Designing a nanobody against Bacillus subtilis YueE

The target was YueE, a putative phosphohydrolase from Bacillus subtilis. The site was a mostly helical surface, mixing hydrophobic and charged side chains and bordered by loop residues.

Target sequence: MRKVTLMDVFTHPIAQKYLQRSGVAHAIACAYHAYRLSVKADINPDLAAKAALLHDIGHYEWYTDGKWDYEKYKRNDIHAIKGAERAHKLLIRLGEEPKAAKEIALAILLHTDSYLPEGELDKNTLQQIVKKADELDEEPGGHHHYRQIDPSTARKKIEKLDQLIDQAQASVIKPV

Starting nanobody (VHH): EVQLVESGGGVVQPGGSLRLSCAASGFSISNYALYWYRQAAGIERELIASIFLEKLTKYVDSVKGRFTISRDNSENTMYLQMNSLRAEDTGLYYCAAESYTSPPSPSEDSIDYWGQGTLVTVSS

In silico complex, binder last:
């Protein structure tokens, strides 16, 4: 049995605060994509789903006169850096294994290259999965962040994903 | 129209090399896992190589170390470099694409697109 489940993460007040800001529906969709990719890649689906669920919790508000200021956000975007720190702290507080928390935080850090002056960093398979999971849910104009999901459906989706992860990890033959 | 088109097949001596190409049109391979399958006469088509994401590759034991799968997303093309060819490598070679959004599946049923095949003949 996993010490920390997606439900433990998802229901934590800190996660709820920041997921509401960046989009609960988007976070859940990315966690499902990361699960599917991880099974196909023979990568730990628990790490992939947690990293994808939390990948945008570093988003922050850049408002000018009560309106979203995309230009200031774009020029100063460090949400992946903030997200990596927040996710690591949250996971450690929940009792996650320290190596797993570090791997998840690094996948969140590298899920975008928006904070780099130029180019991109080499990524391991988990990091590539999280980046691809995010890309698969993207919509023009950032509309994926505004997609709505009612709380009971969100909880059911998280519960189902925890079941899928437990089933995949119970398979001695292989998950893929 | 969505298509995968293989090329590069031909007749080659044992020990020789061939490079197969699989050009995609009508869709971007960047969101697809890519595969090479091989079918010898009288045998079911078999998976021989896969490439997932940028360079996560897997091979069946019979081709490991001799064949190299690669992809170039900017050219929308996948490749199979075949070295040290043997008579048993003779067959029809198919490329295949599977969407990353498809549920995990242990079979060919998850393949979205198939090429028509290119013939490789290894003989003296």
């Amino acid at each position: 049995m996993r010490k920390v489940t997606l439900m433990d993460v998802f229901t934590h007040p800190i996660a709820q605060k920041y997921l509401q800001r960046s989009g609960v529906a988007h976070a859940i969709a990315c966690a499902y994509h990361a699960y599917r990719l991880s099974v196909k890649a023979d990568i730990n689906p628990d790490l992939a789903a947690k990293a994808a669920l939390l990948h945008d919790i570093g988003h922050y508000e850049w408002y000018t006169d009560g309106k979203w200021d995309y230009e200031k956000y774009k020029r100063n975007d460090i949400h992946a850096i903030k997200g990596a720190e927040r996710a690591h702290k949250l996971l450690i507080r929940l009792g996650e294994e320290p190596k797993a928390a570090k791997e998840i935080a690094l996948a969140i850090l590298l899920h975008t290259d928006s904070y780099l002056p130029e180019g991109e960093l080499d990524k391991n398979t988990l990091q590539q999965i999280v980046k691809k999971a995010d890309e698969l849910d993207e919509e023009p104009g950032g509309h994926h962040h505004y997609r709505q999901i009612d709380p009971s459906t969100a909880r059911k989706k998280i519960e189902k994903l925890d079941q899928l992860i437990d089933q995949a990890q119970a398979s001695v033959i292989k998950p893929v | 129209e969505v298509q995968l088109v293989e090329s590069g097949g031909g007749v080659v001596q044992p020990g020789g090399s061939l490079r197969l190409s699989c050009a995609a049109s009508g869709f971007s391979i960047s969101n697809y896992a890519l595969y090479w399958y091989r079918q010898a006469a009288g045998i079911e088509r078999e998976l021989i190589a896969s490439i997932f994401l940028e360079k996560l590759t897997k091979y069946v034991d019979s081709v490991k170390g001799r064949f190299t799968i690669s992809r170039d997303n900017s050219e929308n093309t996948m490749y199979l470099q075949m070295n040290s060819l043997r008579a048993e490598d003779t067959g029809l070679y198919y490329c295949a694409a599977e969407s990353y959004t498809s549920p995990p599946s242990p079979s060919e049923d998850s393949i979205d697109y198939w090429g028509q095949g290119t013939l490789v003949t290894v003989s003296s």

Residues are numbered sequentially along each chain, not by an antibody scheme. At the start, the binder's CDR1 hydrogen-bonded to target Lys132, CDR2 lay against target Leu37, Lys40, Ala41, Gln128 and Lys132, and CDR3 followed the target helix from Arg36 to Lys40. All structures, and all verdicts on whether binding rose, fell or held, were computed rather than measured.

1. S30F+T101Y raised predicted affinity and became the baseline, the design on which further substitutions were made. In CDR1, Phe30 kept serine's backbone hydrogen bond to target Lys132 and added packing against Glu135. In CDR3, Thr101 had only grazed target His33, Arg36 and Leu136, whereas tyrosine packed against His33 and Leu136 and hydrogen-bonded with Arg36 and Leu136. The larger rings plausibly covered more surface, but their contributions could not be separated.

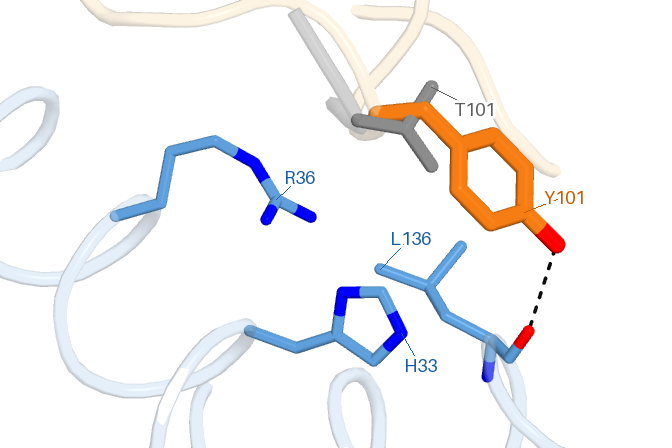
T101Y beside target His33, Arg36 and Leu136, with the old side chain in gray, the new one in orange and target residues in blue. Dashes in these pictures mark polar contacts in a single prediction; a bond that most other predictions lack is treated as absent in the text.

2. With F30H+Y100E, predicted affinity was lower than the baseline's. Binder His30 lost the packing on target Glu135. In CDR3, Tyr100 had rested against target Leu37, Lys132 and Leu136; glutamate formed a salt bridge with the lysine but left both leucines. A charge pair may have been poor compensation for that hydrophobic contact, although either substitution could have caused the drop.

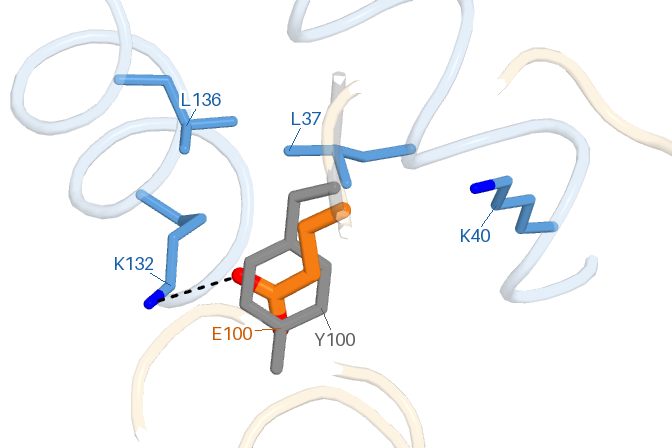
Y100E with target Leu37, Lys40, Lys132 and Leu136.

3. Y101L+P103Y, both in CDR3, lowered predicted affinity. Leu101 still touched target Leu136 but, having no hydroxyl, lost the hydrogen bond to its backbone, and it no longer reached target His33. Binder Tyr103 leaned on target Arg36, which proline had hardly contacted, while the neighboring Pro104 lost its own packing there. The new ring thus seemed to exchange one contact for another.

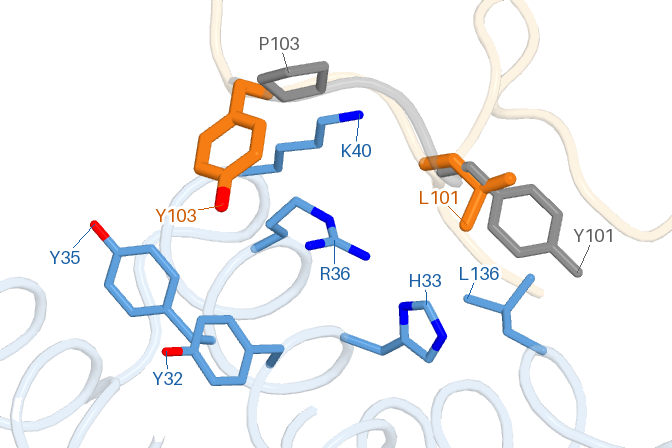
Y101L+P103Y among target residues including His33, Arg36, Lys40 and Leu136.

4. F30R+Y101T gave lower predicted affinity. Binder Arg30 formed a salt bridge with target Glu135, but also brought positive charge close to target Lys132, which may have offset the attraction. Returning binder position 101 to threonine kept the contact with target Leu136 and gave up tyrosine's hydrogen bonds and its packing on target His33.

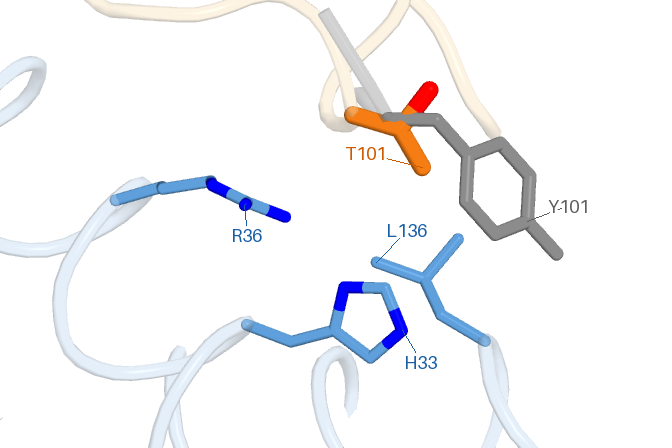
Y101T with target His33, Arg36 and Leu136.

5. Predicted affinity was higher for F52I+Y101T, which became the baseline. In CDR2, Phe52 had covered target Leu37, Lys40 and Ala41, while isoleucine touched only Lys40. Binder Thr101 lost tyrosine's hydrogen bonds but here stayed against target His33 and Leu136. The gains lay elsewhere: binder Lys58 formed a salt bridge with target Asp42, and binder Tyr35 and Val60 met Lys174 and Val176 in the target's C-terminal tail. Perhaps the smaller residue at 52 let the nanobody settle differently, but F52I was never tested alone. The baseline now differed from the start by S30F+F52I.

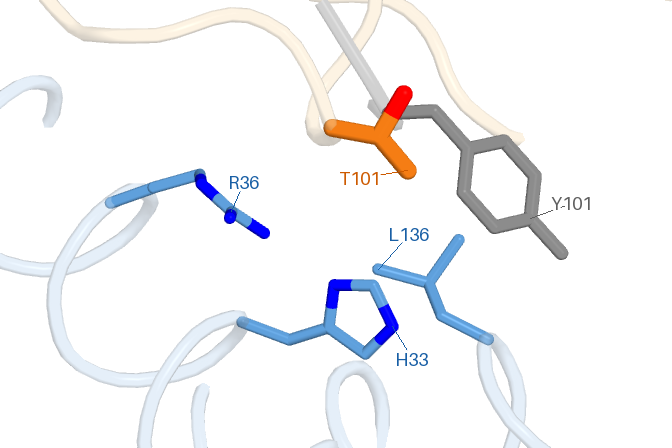
Y101T next to target His33, Arg36 and Leu136.

6. S50V+S105E made predicted affinity much lower. Val50 in CDR2 turned a marginal contact with target Val176 into proper packing. In CDR3, however, Ser105 had made a backbone hydrogen bond to target Lys174, and glutamate found no lasting partner despite that lysine's opposite charge. The three contacts gained in the previous variant also disappeared, suggesting a disturbance well beyond the substituted residues.

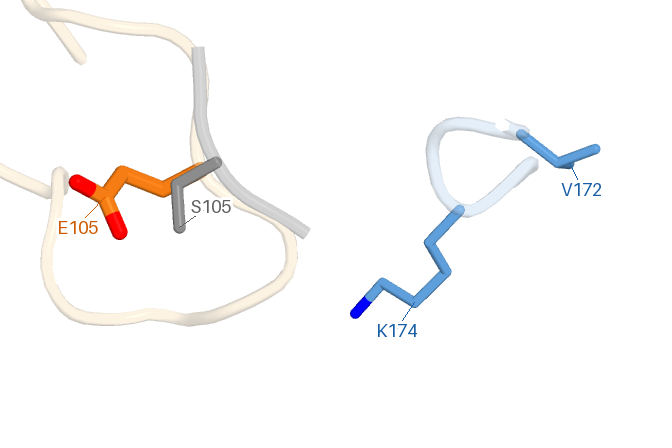
S105E with target Val172 and Lys174.

7. For I52S+P106I, predicted affinity fell sharply. Binder Ile52 had sat against target Lys40, and Pro106 in CDR3 against target Val172. The variant could not be placed reliably on the target, so there were no new contacts to interpret. Losing a hydrophobic side chain and freeing a proline-constrained loop were both possible causes.

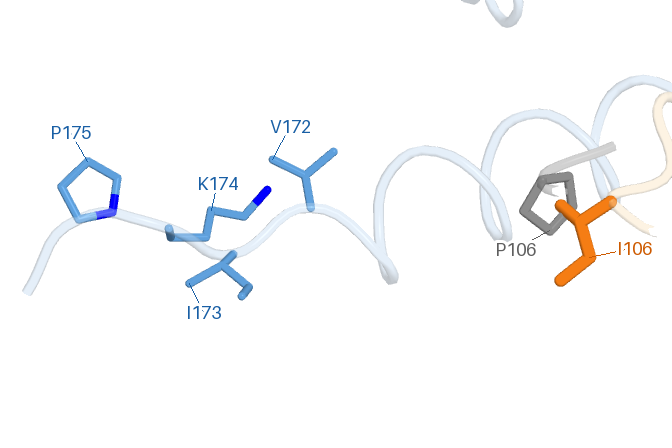
P106I with target Val172, Ile173, Lys174 and Pro175.

8. P103Q left predicted affinity essentially unchanged and was not kept. Like proline, glutamine at this CDR3 position only brushed target Arg36 and Lys40. Binder Pro104 picked up a contact with target Lys40, to no evident benefit. Position 103 appeared to be peripheral and not to need proline's rigidity.

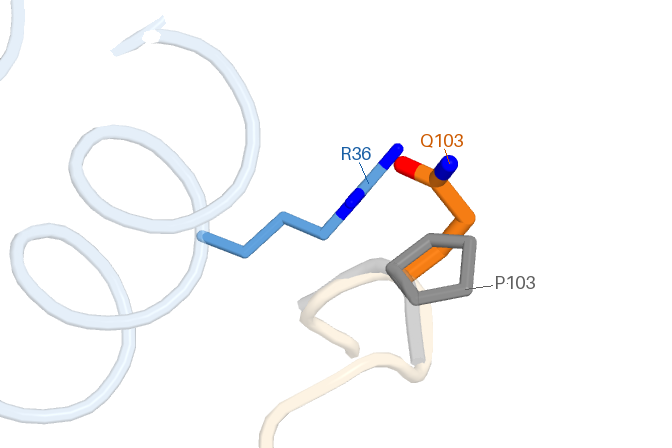
P103Q beside target Arg36.

9. Y100L led to much lower predicted affinity. In this baseline, binder Tyr100 lay against target Leu37 and Lys132 and made a backbone hydrogen bond to Lys40. Leucine retained only the Leu37 contact, the nanobody shifted, and binder Lys58 lost its salt bridge to target Asp42. Hydrophobicity alone was apparently insufficient: the longer, flat tyrosine probably spanned the two target helices in a way leucine could not.

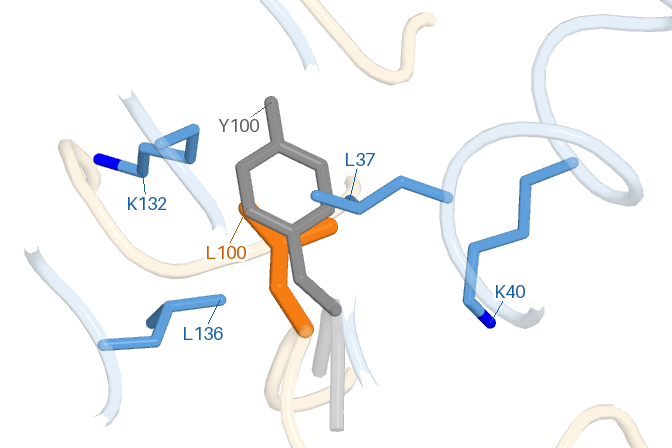
Y100L with target Leu37, Lys40, Lys132 and Leu136.

10. L56N raised predicted affinity and was carried forward. Leucine at this CDR2 position had touched only target Ala41. Asparagine preserved that contact and both packed against and hydrogen-bonded to target Thr125. Nearby, binder Ile52 reached target Ala41, and binder Glu54 gained a backbone hydrogen bond to target Gln128. An amide of roughly leucine's size likely suited a spot where the target offered a polar partner.

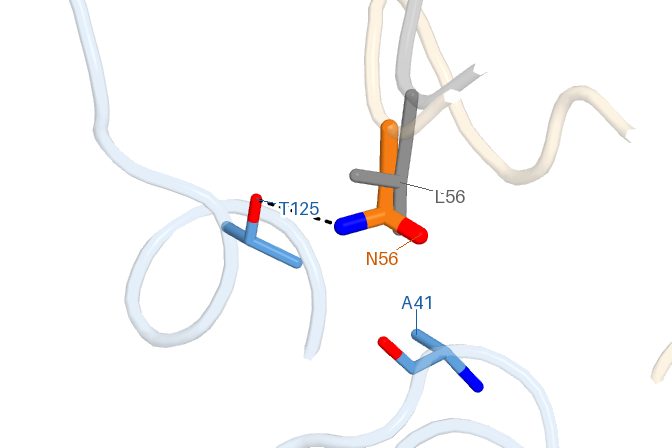
L56N with target Ala41 and Thr125.

11. Predicted affinity stayed about level with P103D, and the baseline kept its proline. Aspartate gave this loosely engaged CDR3 position a salt bridge with target Arg36. At an exposed edge, such a pair may barely repay the cost of taking water away from both charges.

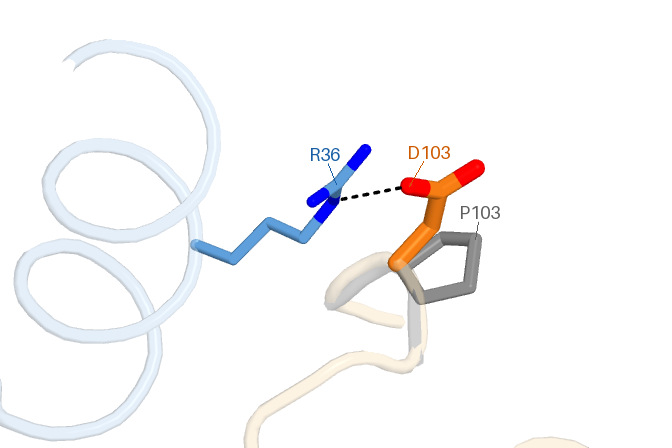
P103D beside target Arg36.

12. K58Y lowered predicted affinity. Lys58 in CDR2 had both packed against target Asp42 and paired with its charge, whereas tyrosine made no persistent target contact. A new contact between binder Tyr35 and target Val176 did not make up the difference. This single substitution suggested that the Asp42 salt bridge was a useful one.

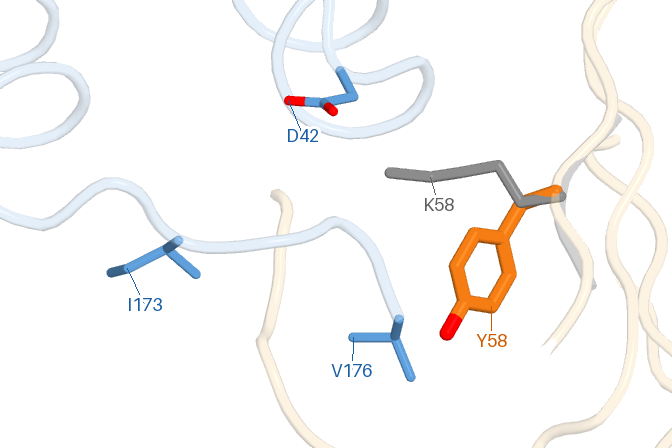
K58Y with target Asp42, Ile173 and Val176.

13. E98A+P106W, both in CDR3, came out much lower in predicted affinity. Glu98 had formed salt bridges with target Lys40 and Lys174, linking helix and tail, and alanine reached neither. Binder Trp106 kept proline's contact with target Val172 and added Val39. Removing an acid from between two lysines was a plausible cause, though replacing the proline could also have mattered.

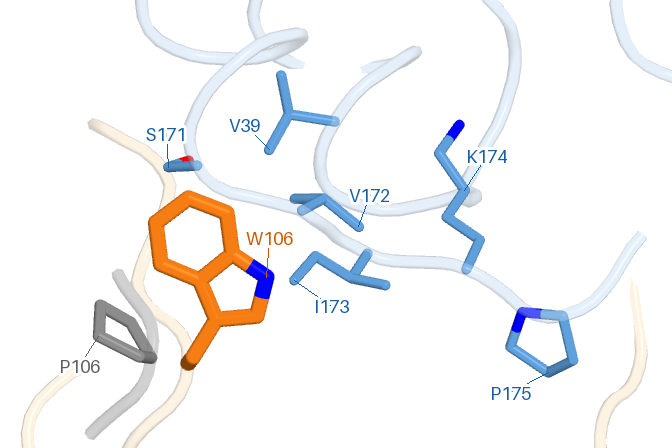
P106W with target Val39 and the stretch from Ser171 to Pro175.

14. Y59M made no appreciable difference to predicted affinity and was not retained. Both side chains at this CDR2 position merely skimmed target Val176, so there was probably little to gain or lose. A salt bridge appeared between binder Lys55 and target Asp122 without changing the outcome.

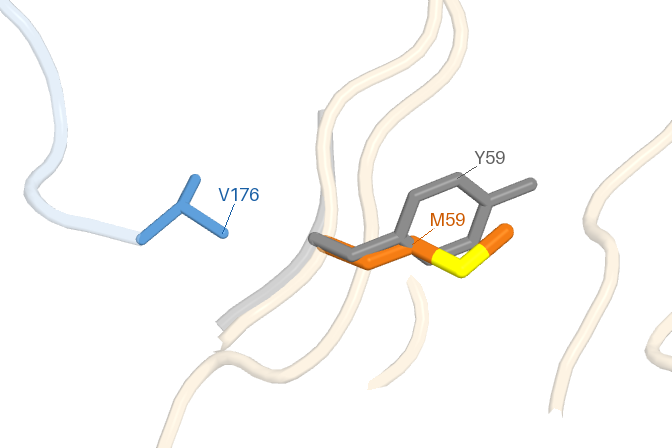
Y59M beside target Val176.

15. With S99Y, predicted affinity was far lower. This CDR3 position kept its backbone hydrogen bond to target Lys40, so its own contacts did not explain the result. Elsewhere, packing on the target's tail increased, but binder Lys58 lost its salt bridge to target Asp42. The bulky ring may have altered how the loops sat.

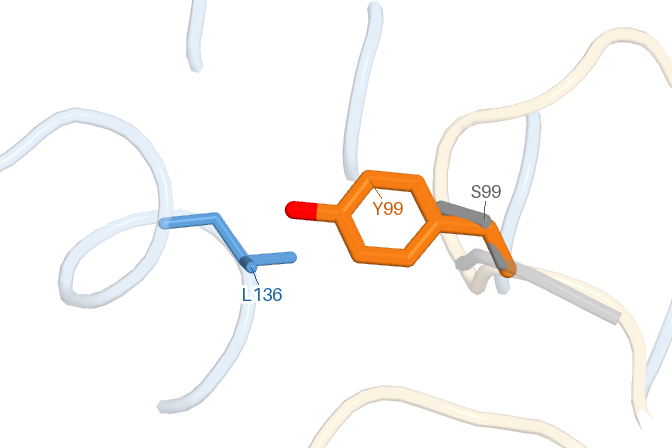
S99Y with target Leu136.

16. P104M caused a large drop in predicted affinity. Pro104 in CDR3 had nestled against the target's Tyr35, Arg36 and Val39, of which methionine retained only Val39. Binder Ser99 and Tyr100 lost their backbone hydrogen bonds to target Lys40, and the salt bridge to target Asp42 went too. The compact proline ring probably both fitted the helix surface and held the loop in shape.

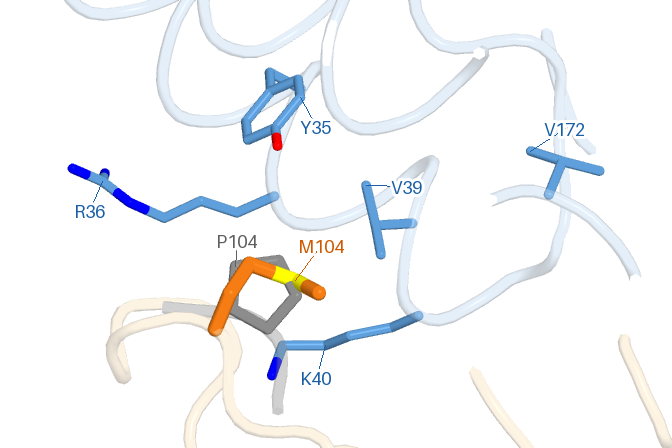
P104M with target Tyr35, Arg36, Val39, Lys40 and Val172.

The best design overall was variant 10, carrying S30F+F52I+L56N. Its predicted affinity was much higher than that of the starting nanobody, and its interface was modelled with confidence.

Final sequence: EVQLVESGGGVVQPGGSLRLSCAASGFSIFNYALYWYRQAAGIERELIASIILEKNTKYVDSVKGRFTISRDNSENTMYLQMNSLRAEDTGLYYCAAESYTSPPSPSEDSIDYWGQGTLVTVSS

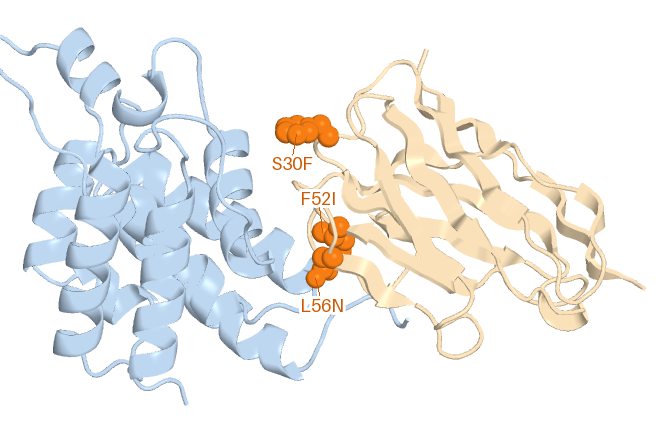
The whole final complex, with the target in pale blue, the binder in pale orange and the side chains that differ from the start as orange spheres.

The predictions favored a binder that surrounded target Lys40 while also holding the tail around Lys174. In CDR3, that meant an acidic Glu98 between the two lysines, a small Ser99, an aromatic Tyr100 across target Leu37 and Lys132, and a compact Pro104 against the helix. Binder Ser102 added hydrogen bonds to target Lys40, while Ser105, Pro106, Ser107 and Ser110 lined the tail. The evidence for binder positions 98, 105 and 106 was less direct, since they were changed only in pairs.

In CDR2, the predictions favored a polar Asn56 facing target Thr125 and a positive Lys58 facing target Asp42. The binder's Ile52 and Phe30 each arrived with another substitution, and Phe30 made no steady contact in the final model, so their individual value remained uncertain. Binder positions 59 and 103 tolerated the single substitutions tried but gained nothing from them. The changes to avoid were bulk at 99, loss of the ring at 100 or 104, and new local contacts that came at the expense of those with target Lys40, Asp42 and Lys174.